# A nanobody against an ArsC family reductase

A phenylalanine near the C-terminus of the target, an ArsC family reductase, lies beside two isoleucines from much earlier in the chain. Together they make a small hydrophobic patch, bordered by loops that offer exposed backbone and acidic side chains. The binder is a nanobody, modelled with its long CDR3 across this patch and its CDR2 against the target's tail.

Target sequence: MITVYGIKNCDTIKKARRWLEAHGIDYRFHDYRADGIDAALLNTFIAESGWQPLLNTRGTTWRKLDEATRNGITDAASAAALMTEMPAIIKRPLLCATGKPMLLGFSESSYQQFFDEV

Starting nanobody: QVQLVESGGGLVQAGGSLRLSCAASGRTSDLRIMGWYRQAPGKQRELVAAINSSGRTYYGDFVKGRFTISRGNAKNTVYLQMNSLSVEDTAVYYCAAFGLVPRPDNPGRLSWYFYWGQGTQVTVSS

Predicted structure:
Amino acid sequence: MITVYGIKNCDTIKKARRWLEAHGIDYRFHDYRADGIDAALLNTFIAESGWQPLLNTRGTTWRKLDEATRNGITDAASAAALMTEMPAIIKRPLLCATGKPMLLGFSESSYQQFFDEV
Amino acid sequence: QVQLVESGGGLVQAGGSLRLSCAASGRTSDLRIMGWYRQAPGKQRELVAAINSSGRTYYGDFVKGRFTISRGNAKNTVYLQMNSLSVEDTAVYYCAAFGLVPRPDNPGRLSWYFYWGQGTQVTVSS
């Protein structure tokens, strides 16, 4: 099963989904806002990649946080709590296929490599 | 729909060698990647080695050149040659086959399929 995680109205999500559809690849889309996000899901992501790579610290969601909130993100637990409250702060898309490391972000070359390589 | 049968596991002394075999049956022609995963007690399964249909190989970092994956003549069999074994290699080893394949119910679509074998125990004694 291939799953794409993210937020439906994001430009990079739309690009990733169009690429998969153009290649005839079945996938499930998991919208954090519509389908939810819970601790078990986040723990799976964090166990695989660590919590720091999952945070989109270059985006406006991170920059709009007050200083005390940003400084309080110091471990997996604090990061997961923030991601649950503000799913937009999670890097997107996340591409998952059984047996392979998940892929963060979208580019045509990285998606092509994901399906061509181990 | 696809069955994977491992063989070749067993007990071996540290520094020794084993050769694992996996035979795939069923709809195997479209599964482009075959490989081996392992799971030690209390640990998660981790990739040991994989080989795609063109013969390209990948190894987990812990392998460090000690193991070699290969395909058999029929392409539905894979082997794992394990040399210089240590006690840290003790685990259940699982054959796997996976990749994008045409759906049985809609051949114009590709789906990601992943199949596991039953596992074979490798035990390395000091």
């Amino acid at each position: 099963m291939i799953t794409v995680y993210g937020i439906k109205n994001c430009d990079t999500i739309k690009k990733a989904r169009r690429w998969l559809e153009a290649h005839g690849i079945d996938y499930r889309f998991h919208d954090y806002r519509a389908d939810g996000i819970d601790a078990a899901l986040l723990n799976t992501f964090i166990a695989e990649s660590g919590w720091q790579p999952l945070l989109n610290t270059r985006g406006t969601t991170w920059r709009k946080l007050d200083e005390a909130t940003r400084n309080g993100i110091t471990d997996a637990a604090s990061a997961a709590a923030l991601m649950t409250e503000m799913p937009a702060i999670i890097k997107r898309p996340l591409l998952c296929a059984t047996g392979k490391p998940m892929l963060l972000g979208f580019s045509e070359s990285s998606y092509q490599q994901f399906f061509d390589e181990v | 729909q696809v069955q994977l049968v491992e063989s070749g596991g067993g007990l071996v002394q540290a520094g020794g060698s084993l050769r694992l075999s996996c035979a795939a049956s069923g709809r195997t022609s479209d599964l482009r990647i075959m490989g081996w995963y392992r799971q030690a007690p209390g640990k998660q399964r981790e990739l040991v080695a994989a080989i795609n249909s063109s013969g390209r190989t990948y190894y987990g970092d812990f392998v460090k050149g000690r193991f070699t994956i290969s395909r058999g003549n029929a392409k539905n069999t894979v082997y794992l040659q394990m040399n210089s074994l240590s006690v840290e290699d003790t685990a259940v080893y699982y054959c796997a086959a996976f990749g994008l394949v045409p759906r049985p119910d809609n051949p114009g679509r590709l789906s990601w399929y992943f199949y596991w074998g039953q596992g074979t125990q490798v035990t390395v004694s000091s």

Nothing here is measured: the structures are computed, and each change in binding reflects how a structure predictor rates that variant's interface. Residues are numbered sequentially along each chain, not by an antibody scheme. Each variant is built on the running best, initially the starting nanobody, and compared with it.

## CDR3 on the hydrophobic patch and the Asp26 loop

W112L alters a CDR3 tryptophan that lies against the target's Ile2, Ala97, Thr98, Lys100 and Phe115. It also hydrogen-bonds to the backbone of target Thr98, while its main chain pairs with that of Met1. The mutation is predicted to be very harmful, and the nanobody can no longer be placed reliably. Leucine is hydrophobic too, but it probably cannot span the same surface, and its side chain has no hydrogen-bond donor.

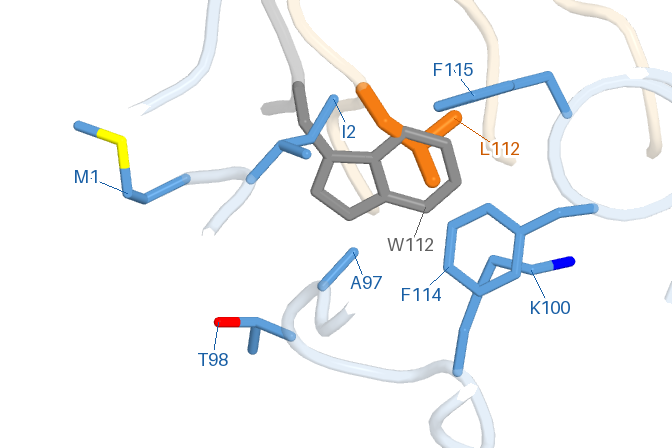
W112L, with the old side chain in gray, the new one in orange and target residues in blue, including Met1, Ile2, Thr98 and Phe115. Only one of the repeated predictions is pictured each time, with dashes for its possible hydrogen bonds; the discussion ignores those that don't recur across predictions.

R109T replaces a CDR3 arginine that rests on target Gly24, hydrogen-bonds to the backbone of Ile25 and forms a salt bridge with Asp26. The change is predicted to be harmless but brings no gain, so the running best stands. Threonine simply touches Asp26, and elsewhere the binder's Arg56 and Leu110 stop packing against target Glu117 and Ile25, respectively. The arginine's polar contacts appear dispensable here, perhaps because water competes for them at the surface.

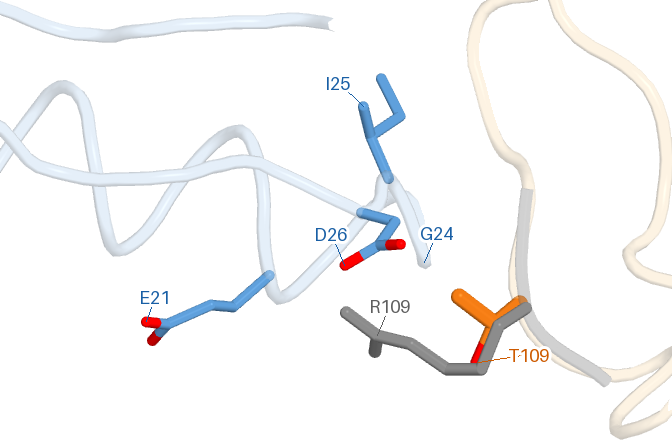
R109T beside target Glu21, Gly24, Ile25 and Asp26.

L100F+R109K enlarges a CDR3 leucine that sits against target Ile25 and Phe115, and exchanges the arginine facing Asp26 for lysine. This pair is computed to be strongly unfavorable, leaving no dependable model of the complex. Since lysine keeps the charge at a position that tolerates threonine, crowding by the new phenyl ring is the likelier cause, although neither mutation is tested alone.

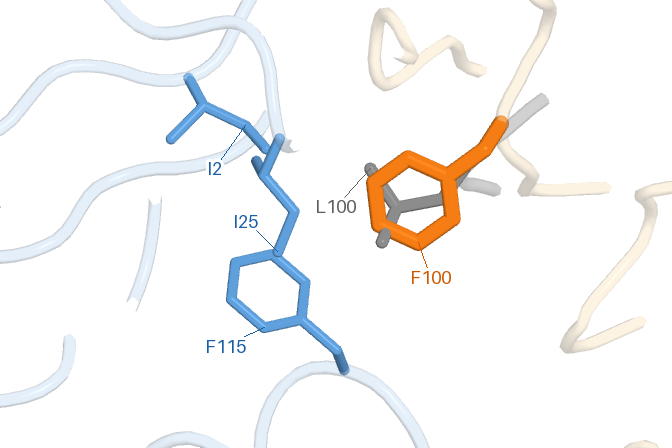
L100F among target Ile2, Ile25 and Phe115.

The binder's Leu110 pairs its main chain with those of target Gly24 and Asp26 and leans on Ile25. Changing it to its isomer, L110I, is predicted to be harmful. The backbone hydrogen bonds survive, but the contact with Ile25 goes. R109T loses that same contact without penalty, so the explanation is incomplete. Branching close to the backbone may also fit poorly where the two chains meet.

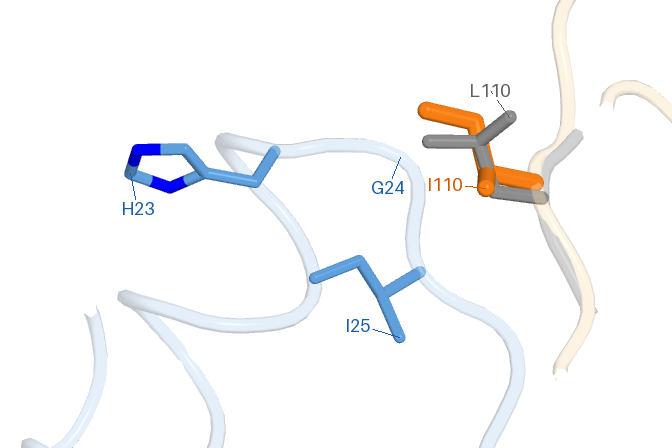
L110I next to target His23, Gly24 and Ile25.

W112H puts a smaller aromatic ring in place of the tryptophan that reaches target Ile2, Phe115 and the loop around Thr98. The result is computed to be highly unfavorable, with no trustworthy pose from which to read contacts. Histidine can donate a hydrogen bond and leucine offers a nonpolar surface, yet neither substitutes, which suggests that the site needs the full breadth of the indole.

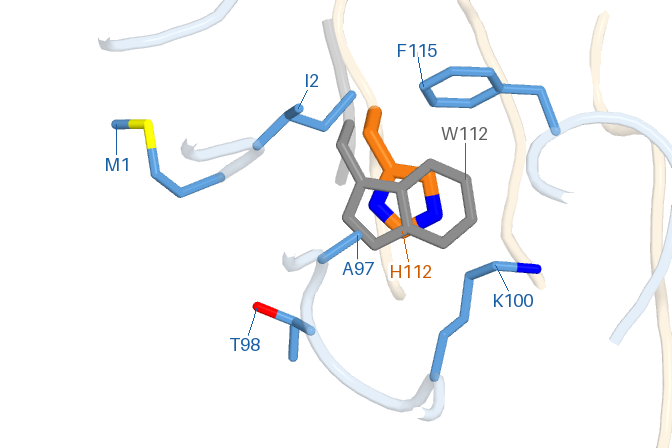
W112H with target Met1, Ile2, Ala97, Thr98, Lys100 and Phe115.

## CDR2 at the target's tail, and the flanks of CDR3

R56S+R109F changes two binder arginines. Arg56, in CDR2, lies along target Glu117 in a salt bridge, while Arg109 pairs with Asp26. Together the mutations are predicted to be very harmful, and the binding geometry becomes uncertain. Removing both positive charges may weaken attraction to this acidic surface, or the phenyl ring may be poorly accommodated. The variant cannot separate these effects.

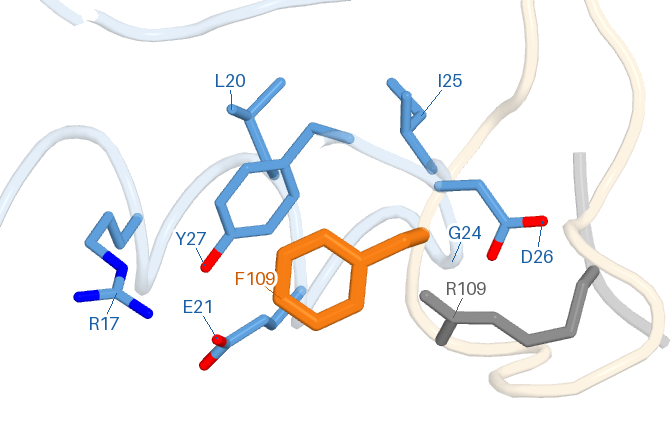
R109F, laid onto the earlier design's pose, near target Arg17, Leu20, Glu21 and Gly24 through Tyr27.

L100T+R109G shrinks both the leucine on target Ile25 and Phe115 and the arginine on the Asp26 loop. The combination is computed to be strongly unfavorable and yields no reliable complex. Threonine would probably cover the hydrophobic patch less well, and glycine may loosen CDR3 just where its backbone pairs with the target.

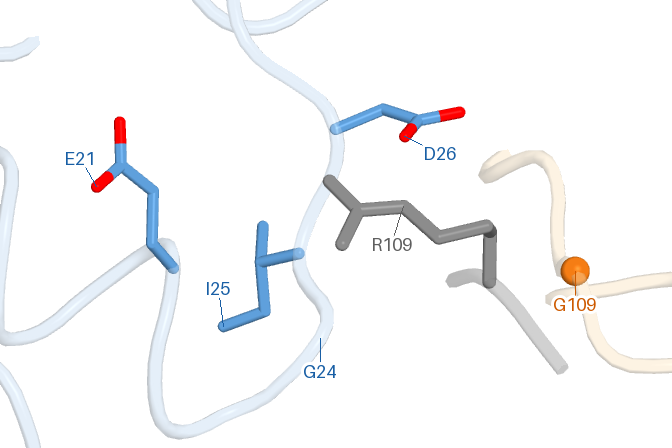
R109G, laid onto the earlier design's pose, with target Glu21, Gly24, Ile25 and Asp26.

Y58K+F114L replaces two aromatic residues of the binder: Tyr58 in CDR2, which touches target Val118, and Phe114 in CDR3, which covers Thr98 and Gly99. This variant is predicted to be helpful and becomes the running best, with both mutations carried forward. Lys58 still meets Val118, while Leu114 keeps only the contact with Thr98. A lysine may suit the acidic tail, which ends in the free carboxylate of Val118, but no new salt bridge appears and either mutation could be responsible.

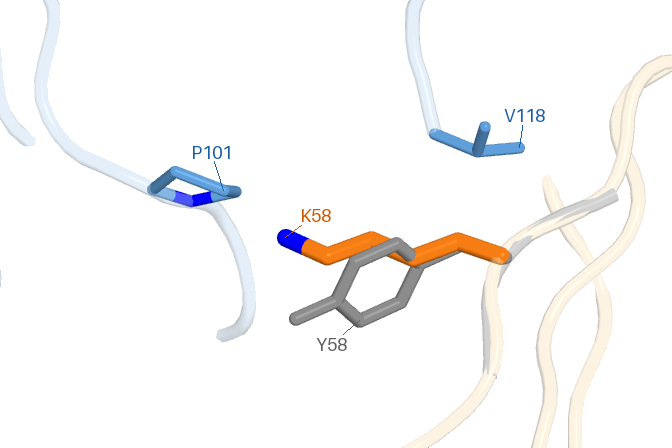
Y58K, with the old binder laid onto the new pose, beside target Pro101 and Val118.

In this running best, Asn52 of CDR2 hydrogen-bonds to the backbone of target Asp116 and touches Val118, and Arg109 lies against Asp26 in a salt bridge. N52L+R109Y changes both and is predicted to be severely harmful. No convincing pose emerges. Leucine cannot make the asparagine's side-chain hydrogen bond, and tyrosine brings an uncharged ring to the acidic loop, so either may contribute.

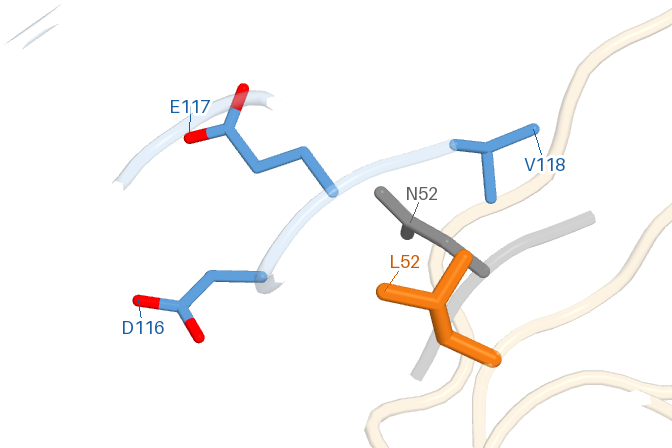
N52L against target Asp116, Glu117 and Val118.

L100I+L110F reshapes two CDR3 leucines, the first in contact with target Ile25 and Phe115, the second paired through its backbone with Gly24 and Asp26. The outcome is computed to be very unfavorable, and the nanobody's placement is unresolved. Both replacements are hydrophobic, so shape probably matters in this stretch, though the share of each is unknown.

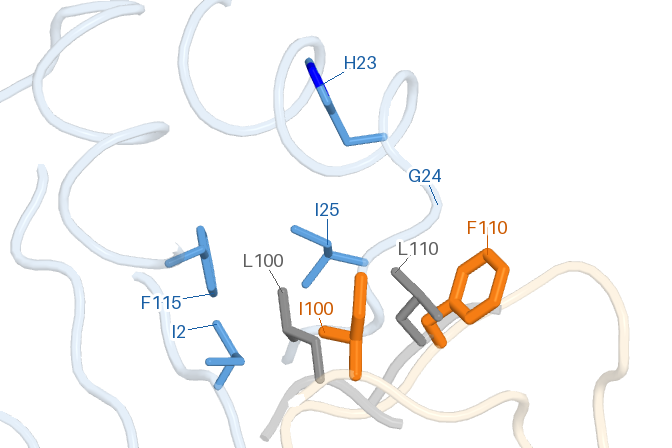
L100I+L110F with target Ile2, His23, Gly24, Ile25 and Phe115.

## The face between Gly99 and Val118

A50M+K58F places large nonpolar side chains at two CDR2 positions that both touch target Val118. It is predicted to be harmful. Met50 and Phe58 contact target Pro101 instead, and the framework's Tyr37 gains packing against Gly99. The added bulk may displace the target's terminal valine, a loss that the new contacts apparently do not repay.

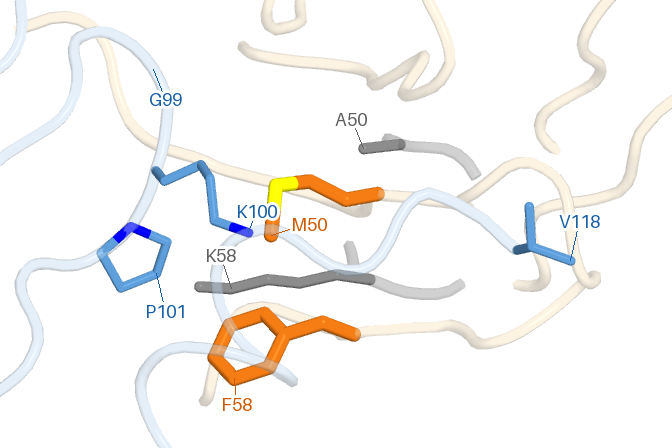
A50M+K58F near target Gly99, Lys100, Pro101 and Val118.

A50W+F98H mutates the same alanine beside target Val118, along with the CDR3 phenylalanine that rests on Gly99. This variant is computed to be strongly unfavorable, with no pose certain enough to interpret. Like the methionine variant, it is consistent with limited room at binder position 50, although a more polar ring over Gly99 could also be costly.

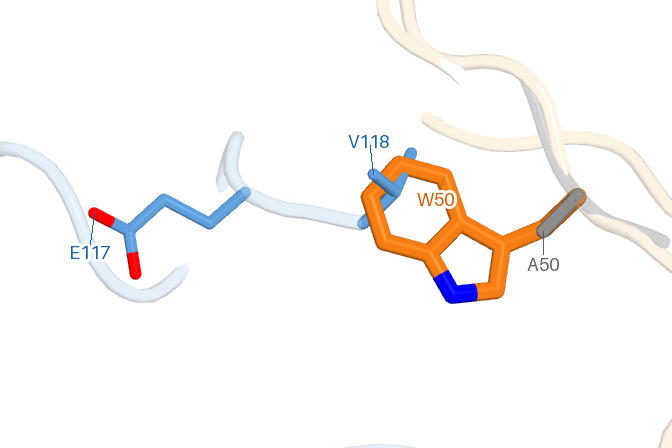
A50W, laid onto the earlier design's pose, beside target Glu117 and Val118.

T57F+Y113E acts at the margins: Thr57 in CDR2 only grazes target Val118, and Tyr113 in CDR3 has no persistent contact with the target. The pair is computed to be favorable, and both mutations enter the running best. Phe57 and Glu113 are just as peripheral as the residues they replace. Meanwhile the binder's Tyr37 loses its hydrogen bond to the backbone of target Gly99, and Ser111 loses its bond to Asp26. The contacts do not explain the gain, which may arise indirectly from loop conformation.

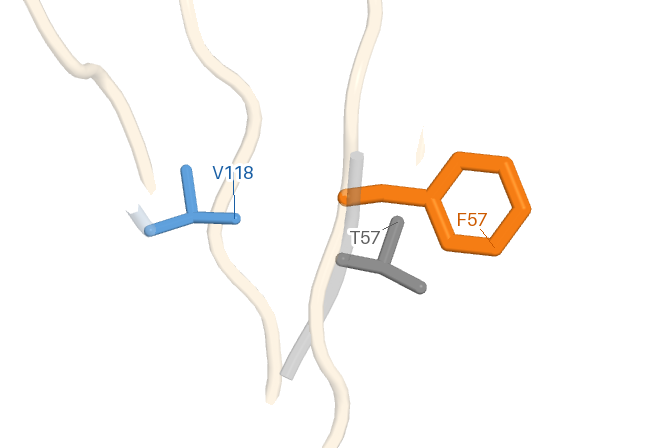
T57F and target Val118.

F98L exchanges the CDR3 ring lying on target Gly99 for a smaller, aliphatic side chain. Predicted to be helpful, it is carried forward into the running best. Leu98 keeps the contact with Gly99, and Ile33 of CDR1 now also reaches target Asp116. Glycine exposes its backbone to close approach, and leucine may cover it while letting the neighboring CDR1 settle nearer the tail.

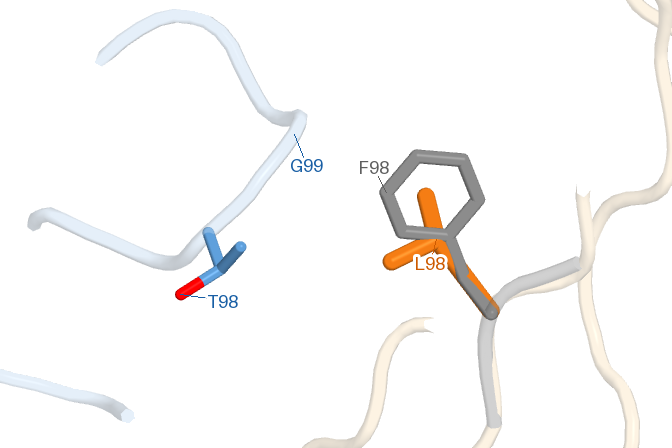
F98L over target Thr98 and Gly99.

L98V+R109H shortens that leucine on target Gly99 and replaces the arginine bridged to Asp26. Relative to the running best, the pair is computed to be unfavorable. Val98 leaves Gly99 and merely brushes Thr98, while His109 makes a hydrogen bond to Asp26 in place of the salt bridge. Because the starting nanobody tolerates losing that bridge, valine's short reach is the more plausible cause, but the two effects are not isolated.

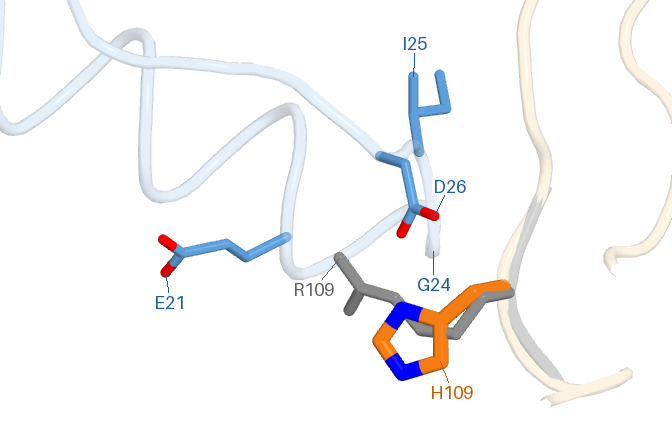
R109H beside target Glu21, Gly24, Ile25 and Asp26.

## The interface as a whole

The best design overall carries T57F+Y58K+F98L+Y113E+F114L. Together these mutations are computed to be strongly favorable relative to the start, and the interface is predicted with confidence.

Best design: QVQLVESGGGLVQAGGSLRLSCAASGRTSDLRIMGWYRQAPGKQRELVAAINSSGRFKYGDFVKGRFTISRGNAKNTVYLQMNSLSVEDTAVYYCAALGLVPRPDNPGRLSWELYWGQGTQVTVSS

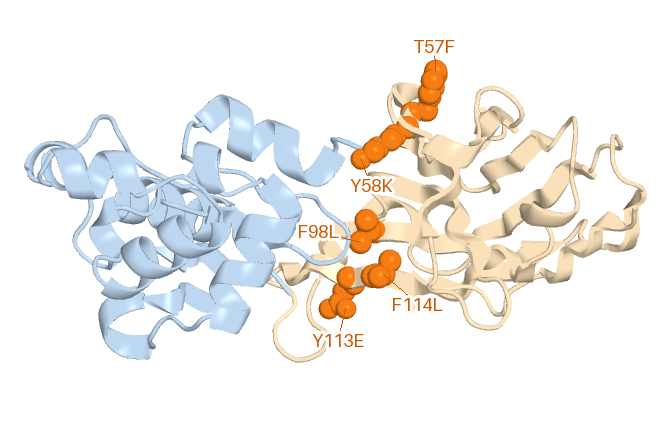
The whole final complex, with the target in pale blue, the binder in pale orange and side chains that differ from the start as orange spheres.

The predictions favor a binder centered on CDR3, with tryptophan at 112 spanning target Ile2, Phe115 and the Thr98 loop. Leucine is preferred at binder position 110, whose backbone pairs with target Gly24 and Asp26, and at 98, over target Gly99. It is also the safest choice at 100, against target Ile25 and Phe115, although every replacement there comes with a second mutation.

Toward the target's tail, the favored binder keeps a small Ala50, surrounds Val118 with Ile33, Asn52 and Lys58, and uses Asn52 to hydrogen-bond to the backbone of Asp116. Its arginines meet the acidic rim, Arg32 at target Asp116 and Arg103 and Arg109 at Asp26, though threonine is tolerated at 109 in the starting design. Binder Lys58 with Leu114, and Phe57 with Glu113, are supported only as pairs.

The predictions argue against shrinking the binder's Trp112 or putting isoleucine at 110. With less certainty, since the evidence comes from paired mutations, they also discourage bulk at 50, a different size or shape at 100, valine or histidine at 98, and removing polar partners of the target's tail and Asp26 loop at the same time.